# Designing a minibinder against AlkR

The target is AlkR, a helix-turn-helix transcriptional regulator from Actinomycetes; the sequence here may cover only one domain. The site is a mostly helical surface, with aromatic and aliphatic side chains bordered by polar and charged ones.

Target sequence: MSRRSFARHFRSATGTSPHAWLRDQRLSLAEELLETTGLSIEQIATRVGYRHAAILREQFAARRGVSPSAYRRTFRRA

Starting binder, 84 residues: MEEFERELKRLIRKYIGNPDGSDEALKDLIKYAEKLKKEYPELKDKLDELVELAKKEKDKDPDGPIFALAVLQYMYVKAKKAAQ

Predicted starting complex, target first:
Amino acid sequence: MSRRSFARHFRSATGTSPHAWLRDQRLSLAEELLETTGLSIEQIATRVGYRHAAILREQFAARRGVSPSAYRRTFRRA
Amino acid sequence: MEEFERELKRLIRKYIGNPDGSDEALKDLIKYAEKLKKEYPELKDKLDELVELAKKEKDKDPDGPIFALAVLQYMYVKAKKAAQ
């Protein structure tokens, strides 16, 4: 019944915690959209479940060390 | 069976992008858990437990059904691999 029981089950199945998994999925989808589409940062934020582009920018930078726009530029110059 | 896996992946991505879809995600979880029980009857008890845990987690975290869909996908992949 406890949160420990669900979280243990989730970790056993997926290898991570539920909220860490969700954050990783959102950022991975954002990376894919940055690489493969011309969607604005605002459109991407909405598509992947962030309320504002600022949140995407913060979490993306924390993960990748660069802004979403800078990340996208590296794929335009392949 | 690859269609089932693709449908689950699409549903997970749909609900990741729409955090307000908790009730719909739970309905889809129940629907796809029933489908998986028909294909893999040996999973019935674990799938019933998963659905009950998702209902309780939804009360505490609206993303609970999304997390359960991820577990469902993992269970399907594991069961398919064991059957090959």

Every structure and binding outcome here comes from computation, not experiment. Each candidate is built from and compared with the reference, the best design so far. Edits always refer to binder residues.

## Helix 1 and the face of helices 3 and 4

What happens with G17->Y and A70->G? G17, in helix 1, grazes the target from T46 to G49, while A70, in helix 4, rests on target F10 and W21. The candidate is a poorer predicted binder, with no reliable docking arrangement. Tyrosine may crowd a spot that glycine fits, though the methyl group lost at 70 could also matter.

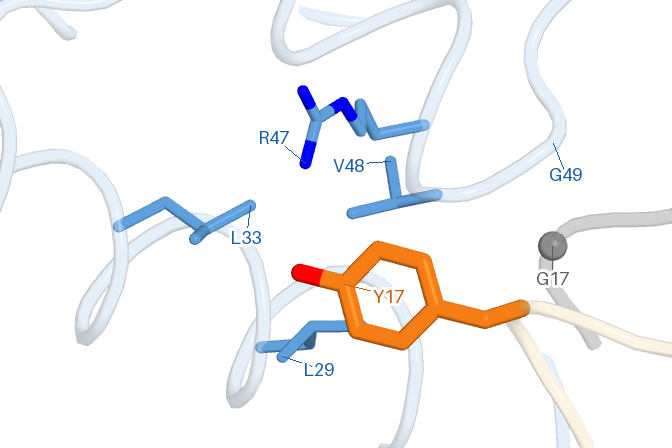
G17->Y near target R47, V48 and G49, with the old side chain gray, the new one orange and target residues blue. Throughout, dashed lines are the polar contacts of just the one model drawn; a bond that most other predictions lack is treated as absent in the text.

How does A70->G fare alongside E57->D, D61->Q and D63->T? In helix 3, E57 leans on target F6; loop residue D61 hydrogen-bonds to target H19; and D63, in helix 4, brushes target L22. Predicted binding is about the same. The hydrogen bond disappears, and the new residues make faint contact at most. These contacts seem dispensable, which makes tyrosine the likelier problem in the previous candidate.

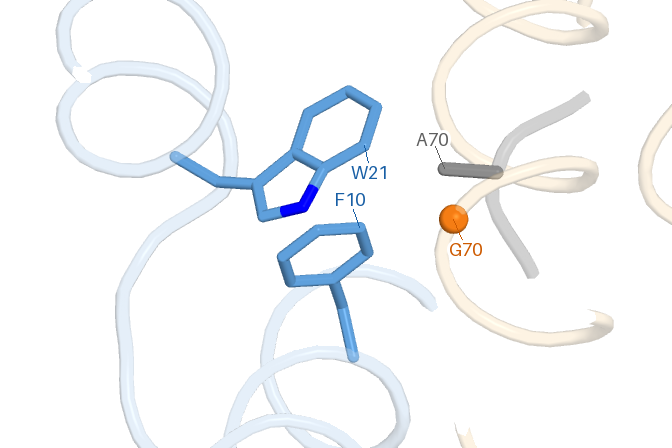
A70->G beside target F10 and W21.

What does I16->E do alone, where helix 1 lies against target L22, Q25 and R26? It is predicted to bind worse, and its placement becomes uncertain. Although target R26 offers an opposite charge, the position probably needs a nonpolar side chain against L22 and the carbon stems of its neighbors.

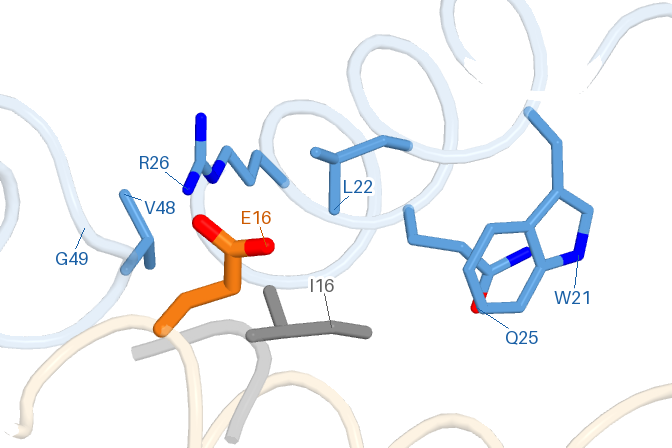
I16->E overlaid on the reference pose, near target L22, Q25 and R26.

## The aromatic patch and its surroundings

What follows from E57->Q, F67->M, A68->V and Y74->F? F67, in helix 4, nestles among target F6, F10, P18, H19, W21 and L22. E57 and, more lightly, A68 meet target F6, and Y74 rests on target A13. The result is a poorer predicted binder without a dependable pose. Flexible methionine may replace the flat ring badly, but the other edits cannot be excluded.

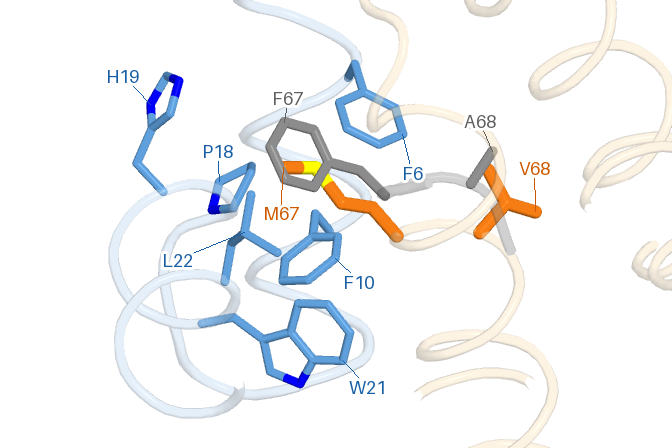
F67->M and A68->V near target F6, F10 and W21.

And F67->Y with A68->Y, in that same pocket and beside target F6? This pair is also predicted to bind worse, and no convincing complex emerges. The ring at 67 remains, but its hydroxyl may be costly to bury, or a bulky residue at 68 may obstruct the approach.

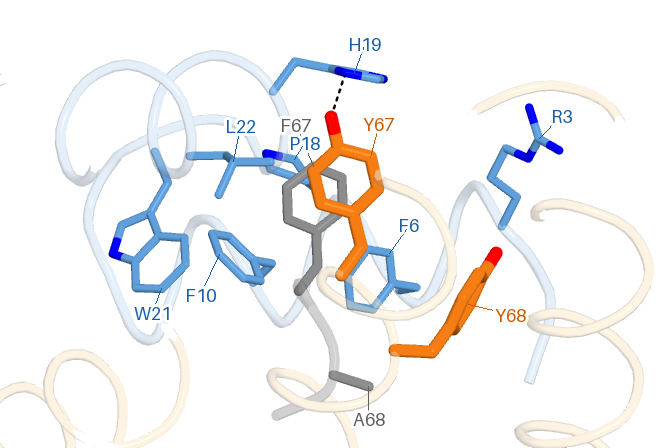
F67->Y and A68->Y near target R3, F6, F10 and W21.

How do I16->L and K60->R compare? I16 covers target L22, Q25 and R26, while K60, in helix 3, skims target S2 and R3. Predicted binding hardly changes. L16 keeps Q25 and R26, and R60 lies against target R3 despite their like charges. Leucine plausibly preserves the nonpolar character that glutamate lacks.

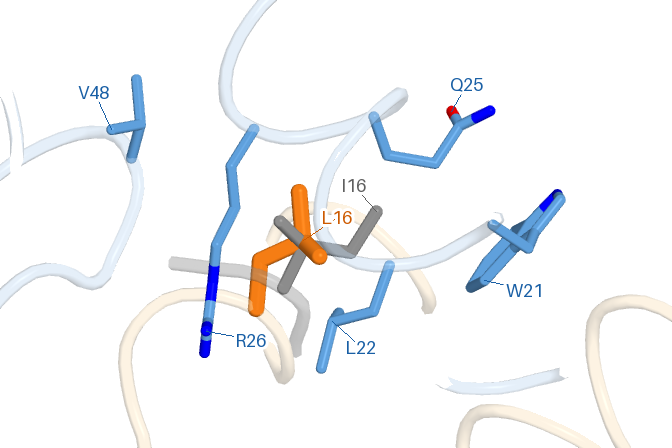
I16->L near target L22, Q25 and R26.

What about R13->Y, P19->T, F67->D and Y74->F? In helix 1, R13 forms a salt bridge with target E32, while loop residue P19 has no steady partner. F67 fills the aromatic pocket and Y74 meets target A13. Together they give a poorer predicted binder with an unresolved pose. Burying aspartate among hydrophobic residues is a likely penalty, and the salt bridge is sacrificed too.

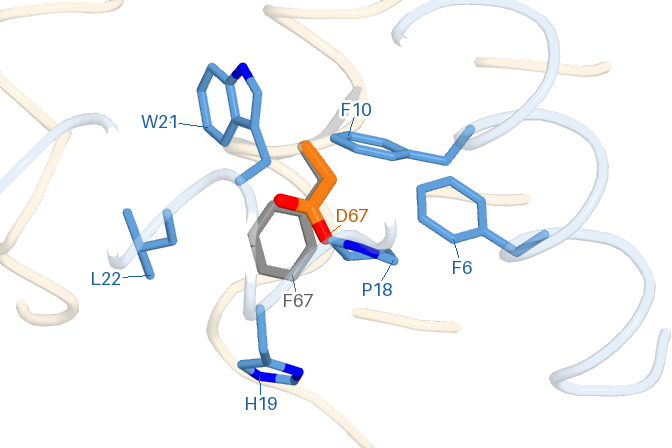
F67->D overlaid on the reference pose, among target F6, F10, W21 and L22.

What comes of R13->F, I16->S, P19->V and F67->Y? These change the bridge to target E32, the contact with target L22, Q25 and R26, the loop proline and the pocket ring. The candidate is predicted to bind worse and cannot be placed reliably. Small, polar serine and the added hydroxyl at 67 could each weaken hydrophobic packing.

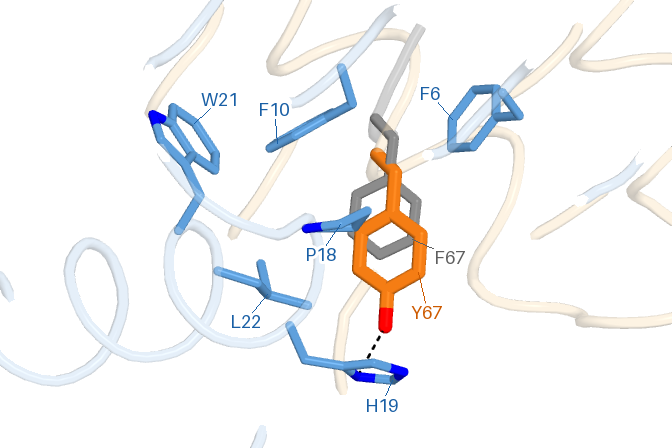
F67->Y among target F6, F10, H19 and W21.

Where does D63->E with F67->V lead, given that D63 only brushes target L22 while F67 reaches across the pocket? It yields a poorer predicted binder, again without a settled pose. Valine is hydrophobic but probably too short to fill the ring's space, although the edit at 63 may contribute.

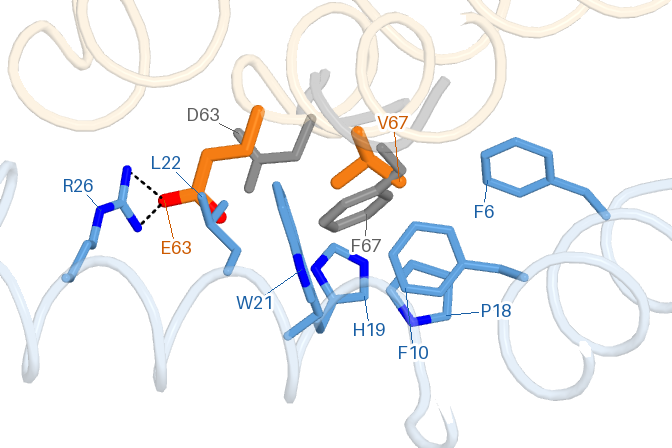
F67->V and D63->E near target F6, W21, L22 and R26.

What is the effect of I66->L, at a helix 4 position resting on target W21? This candidate is a better predicted binder and becomes the reference. L66 meets the same tryptophan, so the contacts alone do not explain the gain. Leucine generally suits helices better than isoleucine, and its shape may fit the ring more comfortably.

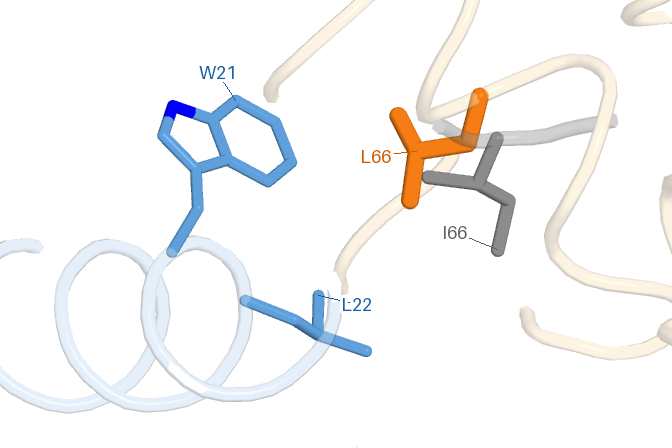
I66->L beside target W21 and L22.

How does the new reference respond to R13->K, I16->V, L50->F and A70->P? R13 pairs with target E32, and I16 covers target L22, Q25 and R26. L50, in helix 3, grazes target F6 and H9, and A70 sits on target F10 and W21. Predicted binding stays roughly level, so the edits are not kept. K13 and V16 retain their partners, F50 presses on F6, and P70 adds target T14. Binder V71 and Y74 also pick up target H9 and S12, respectively. Proline's strain on the helix might offset the extra packing.

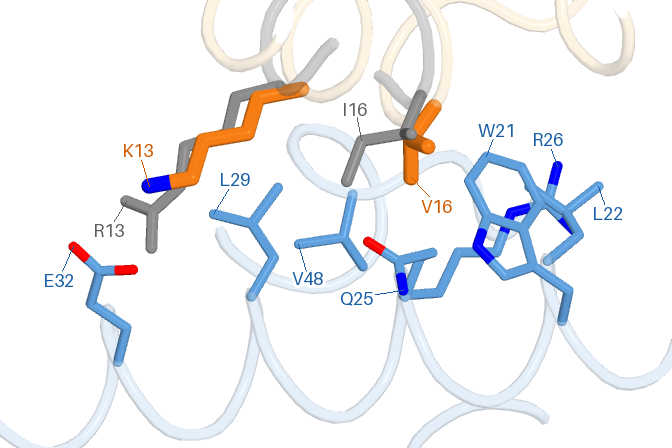
I16->V and R13->K near target L22, Q25, R26 and E32.

What results from E57->D, D63->T, F67->L and A68->D? E57 and A68 now both rest on target F6, D63 skims target H19 and L22, and F67 occupies the pocket. This is a far poorer predicted binder, with no trustworthy pose. The first two edits were tolerated in an earlier combination, so suspicion falls on losing the ring and putting a charge beside F6.

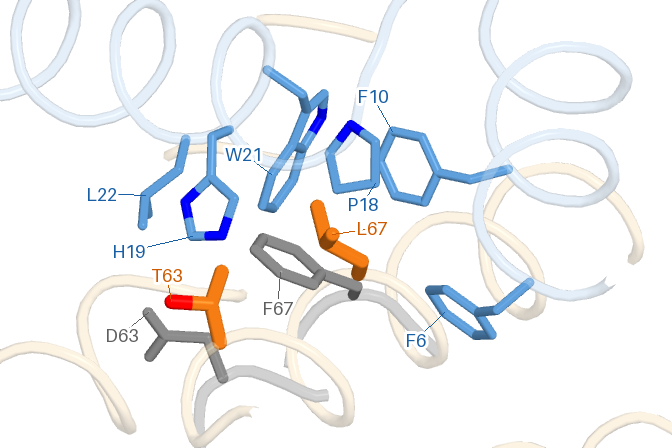
F67->L and D63->T overlaid on the reference pose, near target F6, H19, W21 and L22.

What do G64->Q and A70->V do in helix 4, where G64 grazes target F6 and A70 lies on target F10 and W21? The pair is predicted to bind better, and both edits enter the reference. Each keeps its partners, but the binder shifts elsewhere. I16 gains target W21 and a backbone hydrogen bond to target R26, and P19 reaches target G49. E57 and A68 lose their packing on F6, as V71 does on target A13. Valine may fill more space against the rings, or glutamine may steady the helix; neither is tested alone.

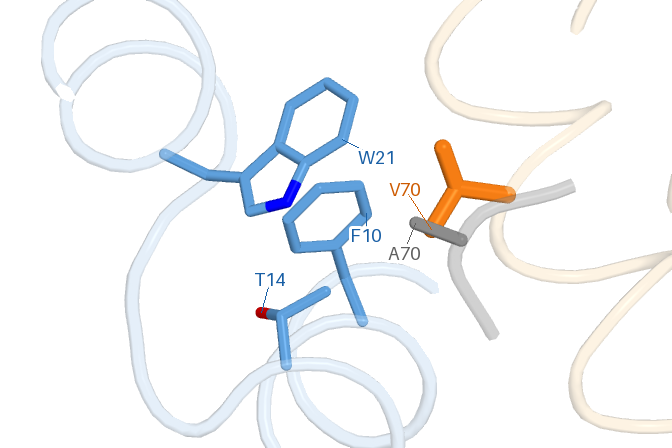
A70->V near target F10, T14 and W21.

## Outer positions and the target's N-terminal side

Does D23->E matter, at a helix 2 position with no lasting target contact? Predicted binding is essentially unchanged, and D23 stays. Glutamate finds no partner either, as expected for a conservative swap away from the interface.

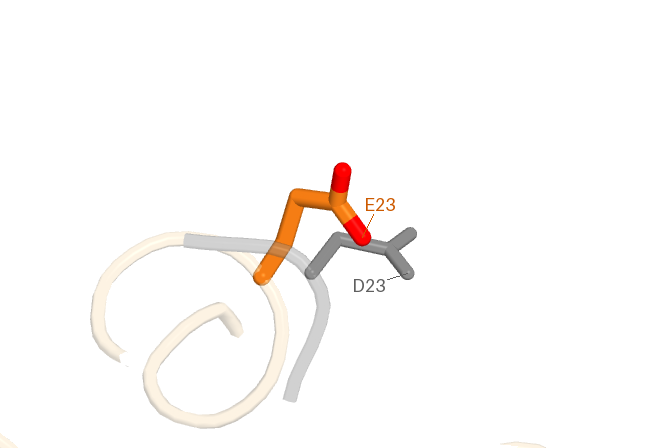
D23->E, with no target residue close enough to show.

What of E49->D, E57->K, L66->D and F67->I? In helix 3, E49 rests on target M1 and E57 now forms a salt bridge with target R3. L66 covers target W21, next to F67 in the pocket. The candidate is predicted to bind far worse and has no credible pose. Lysine could repel R3, aspartate puts charge against tryptophan, and isoleucine removes the ring; their shares cannot be separated.

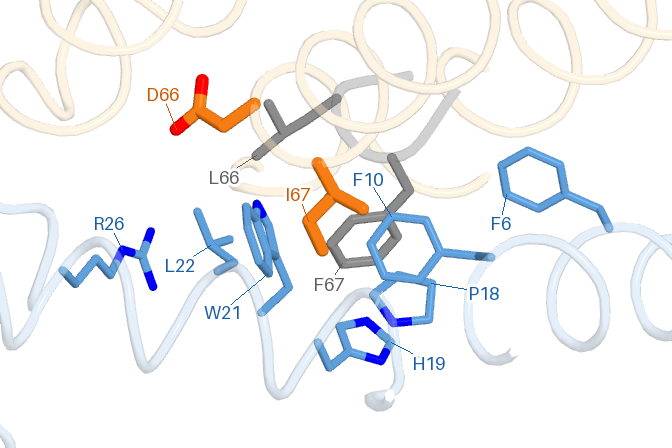
F67->I and L66->D near target F6, F10, W21 and L22.

What does the charge reversal E3->R bring to a helix 1 residue with no steady target partner? It leaves predicted binding about where it was and is not carried forward. The arginine also stays clear of the target. Binder R13 loses its salt bridge to target E32, suggesting that this pairing contributes little.

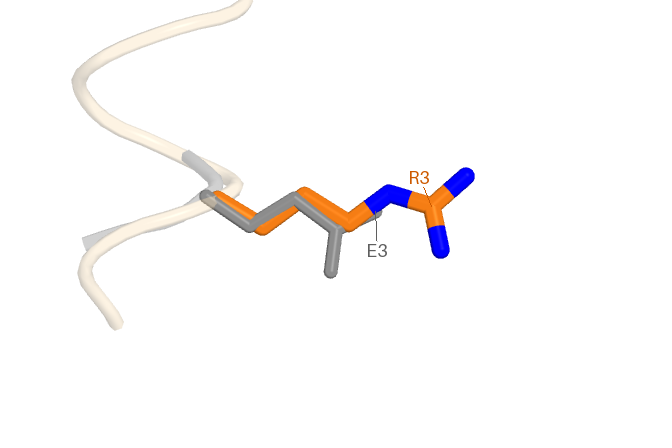
E3->R, with no target residue near enough to draw.

How do E2->D, K56->R, Q73->R and Y74->Q fare? Loop residue E2, K56 in helix 3 and Q73 in helix 4 have no steady target contacts, while Y74 lies on target S12 and A13. The combination is a better predicted binder and becomes the reference. R56 hydrogen-bonds to the backbone of target M1, Q74 keeps A13, and D2 and R73 remain unpartnered. Binder L53 also gains M1, and binder D20 forms a salt bridge with target R51. These additions at the rim may explain the gain, though no edit is isolated.

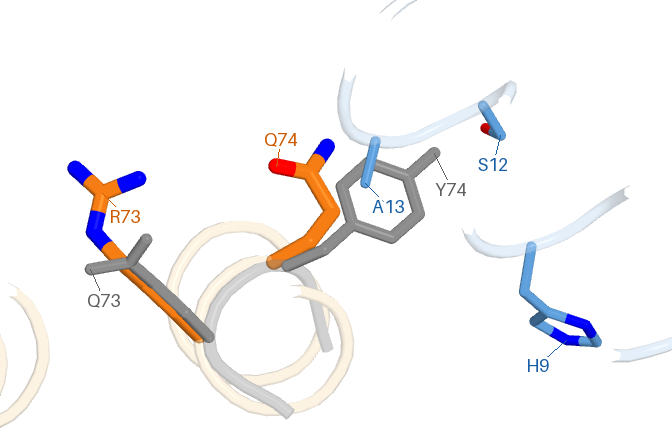
Y74->Q and Q73->R near target H9, S12 and A13.

## What the target wants

The best design overall carries E2->D, K56->R, G64->Q, I66->L, A70->V, Q73->R and Y74->Q. It is a far better predicted binder than the starting design, with a confidently modelled interface.

Final sequence: MDEFERELKRLIRKYIGNPDGSDEALKDLIKYAEKLKKEYPELKDKLDELVELAKREKDKDPDQPLFALVVLRQMYVKAKKAAQ

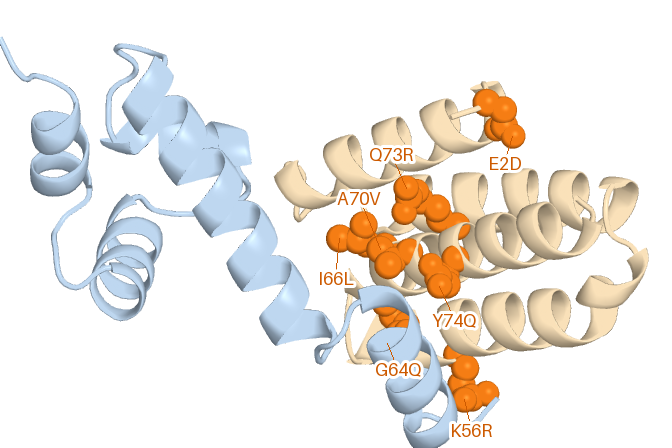
The final complex, with the target pale blue, the binder pale orange and side chains that differ from the start as orange spheres.

The predictions favor a hydrophobic center against target F6, F10, W21 and L22. Phenylalanine at binder position 67 appears central: every candidate replacing it is predicted to bind worse, though each also carries other edits. Leucine is favored over isoleucine at 66, and valine suits 70, a fairly tolerant position. Binder I12, L50, L53 and V71 complete the nonpolar face. Position 16 favors an aliphatic side chain, with leucine and valine tolerated alongside other edits.

At the rim, the best model uses binder R56 to reach the target M1 backbone, D20 to pair with target R51, and D61 to hydrogen-bond to target H19, though that last contact seems optional. The predictions argue against glutamate at 16 and, less directly, against bulk at 17 or acidic side chains at 66, 67 and 68.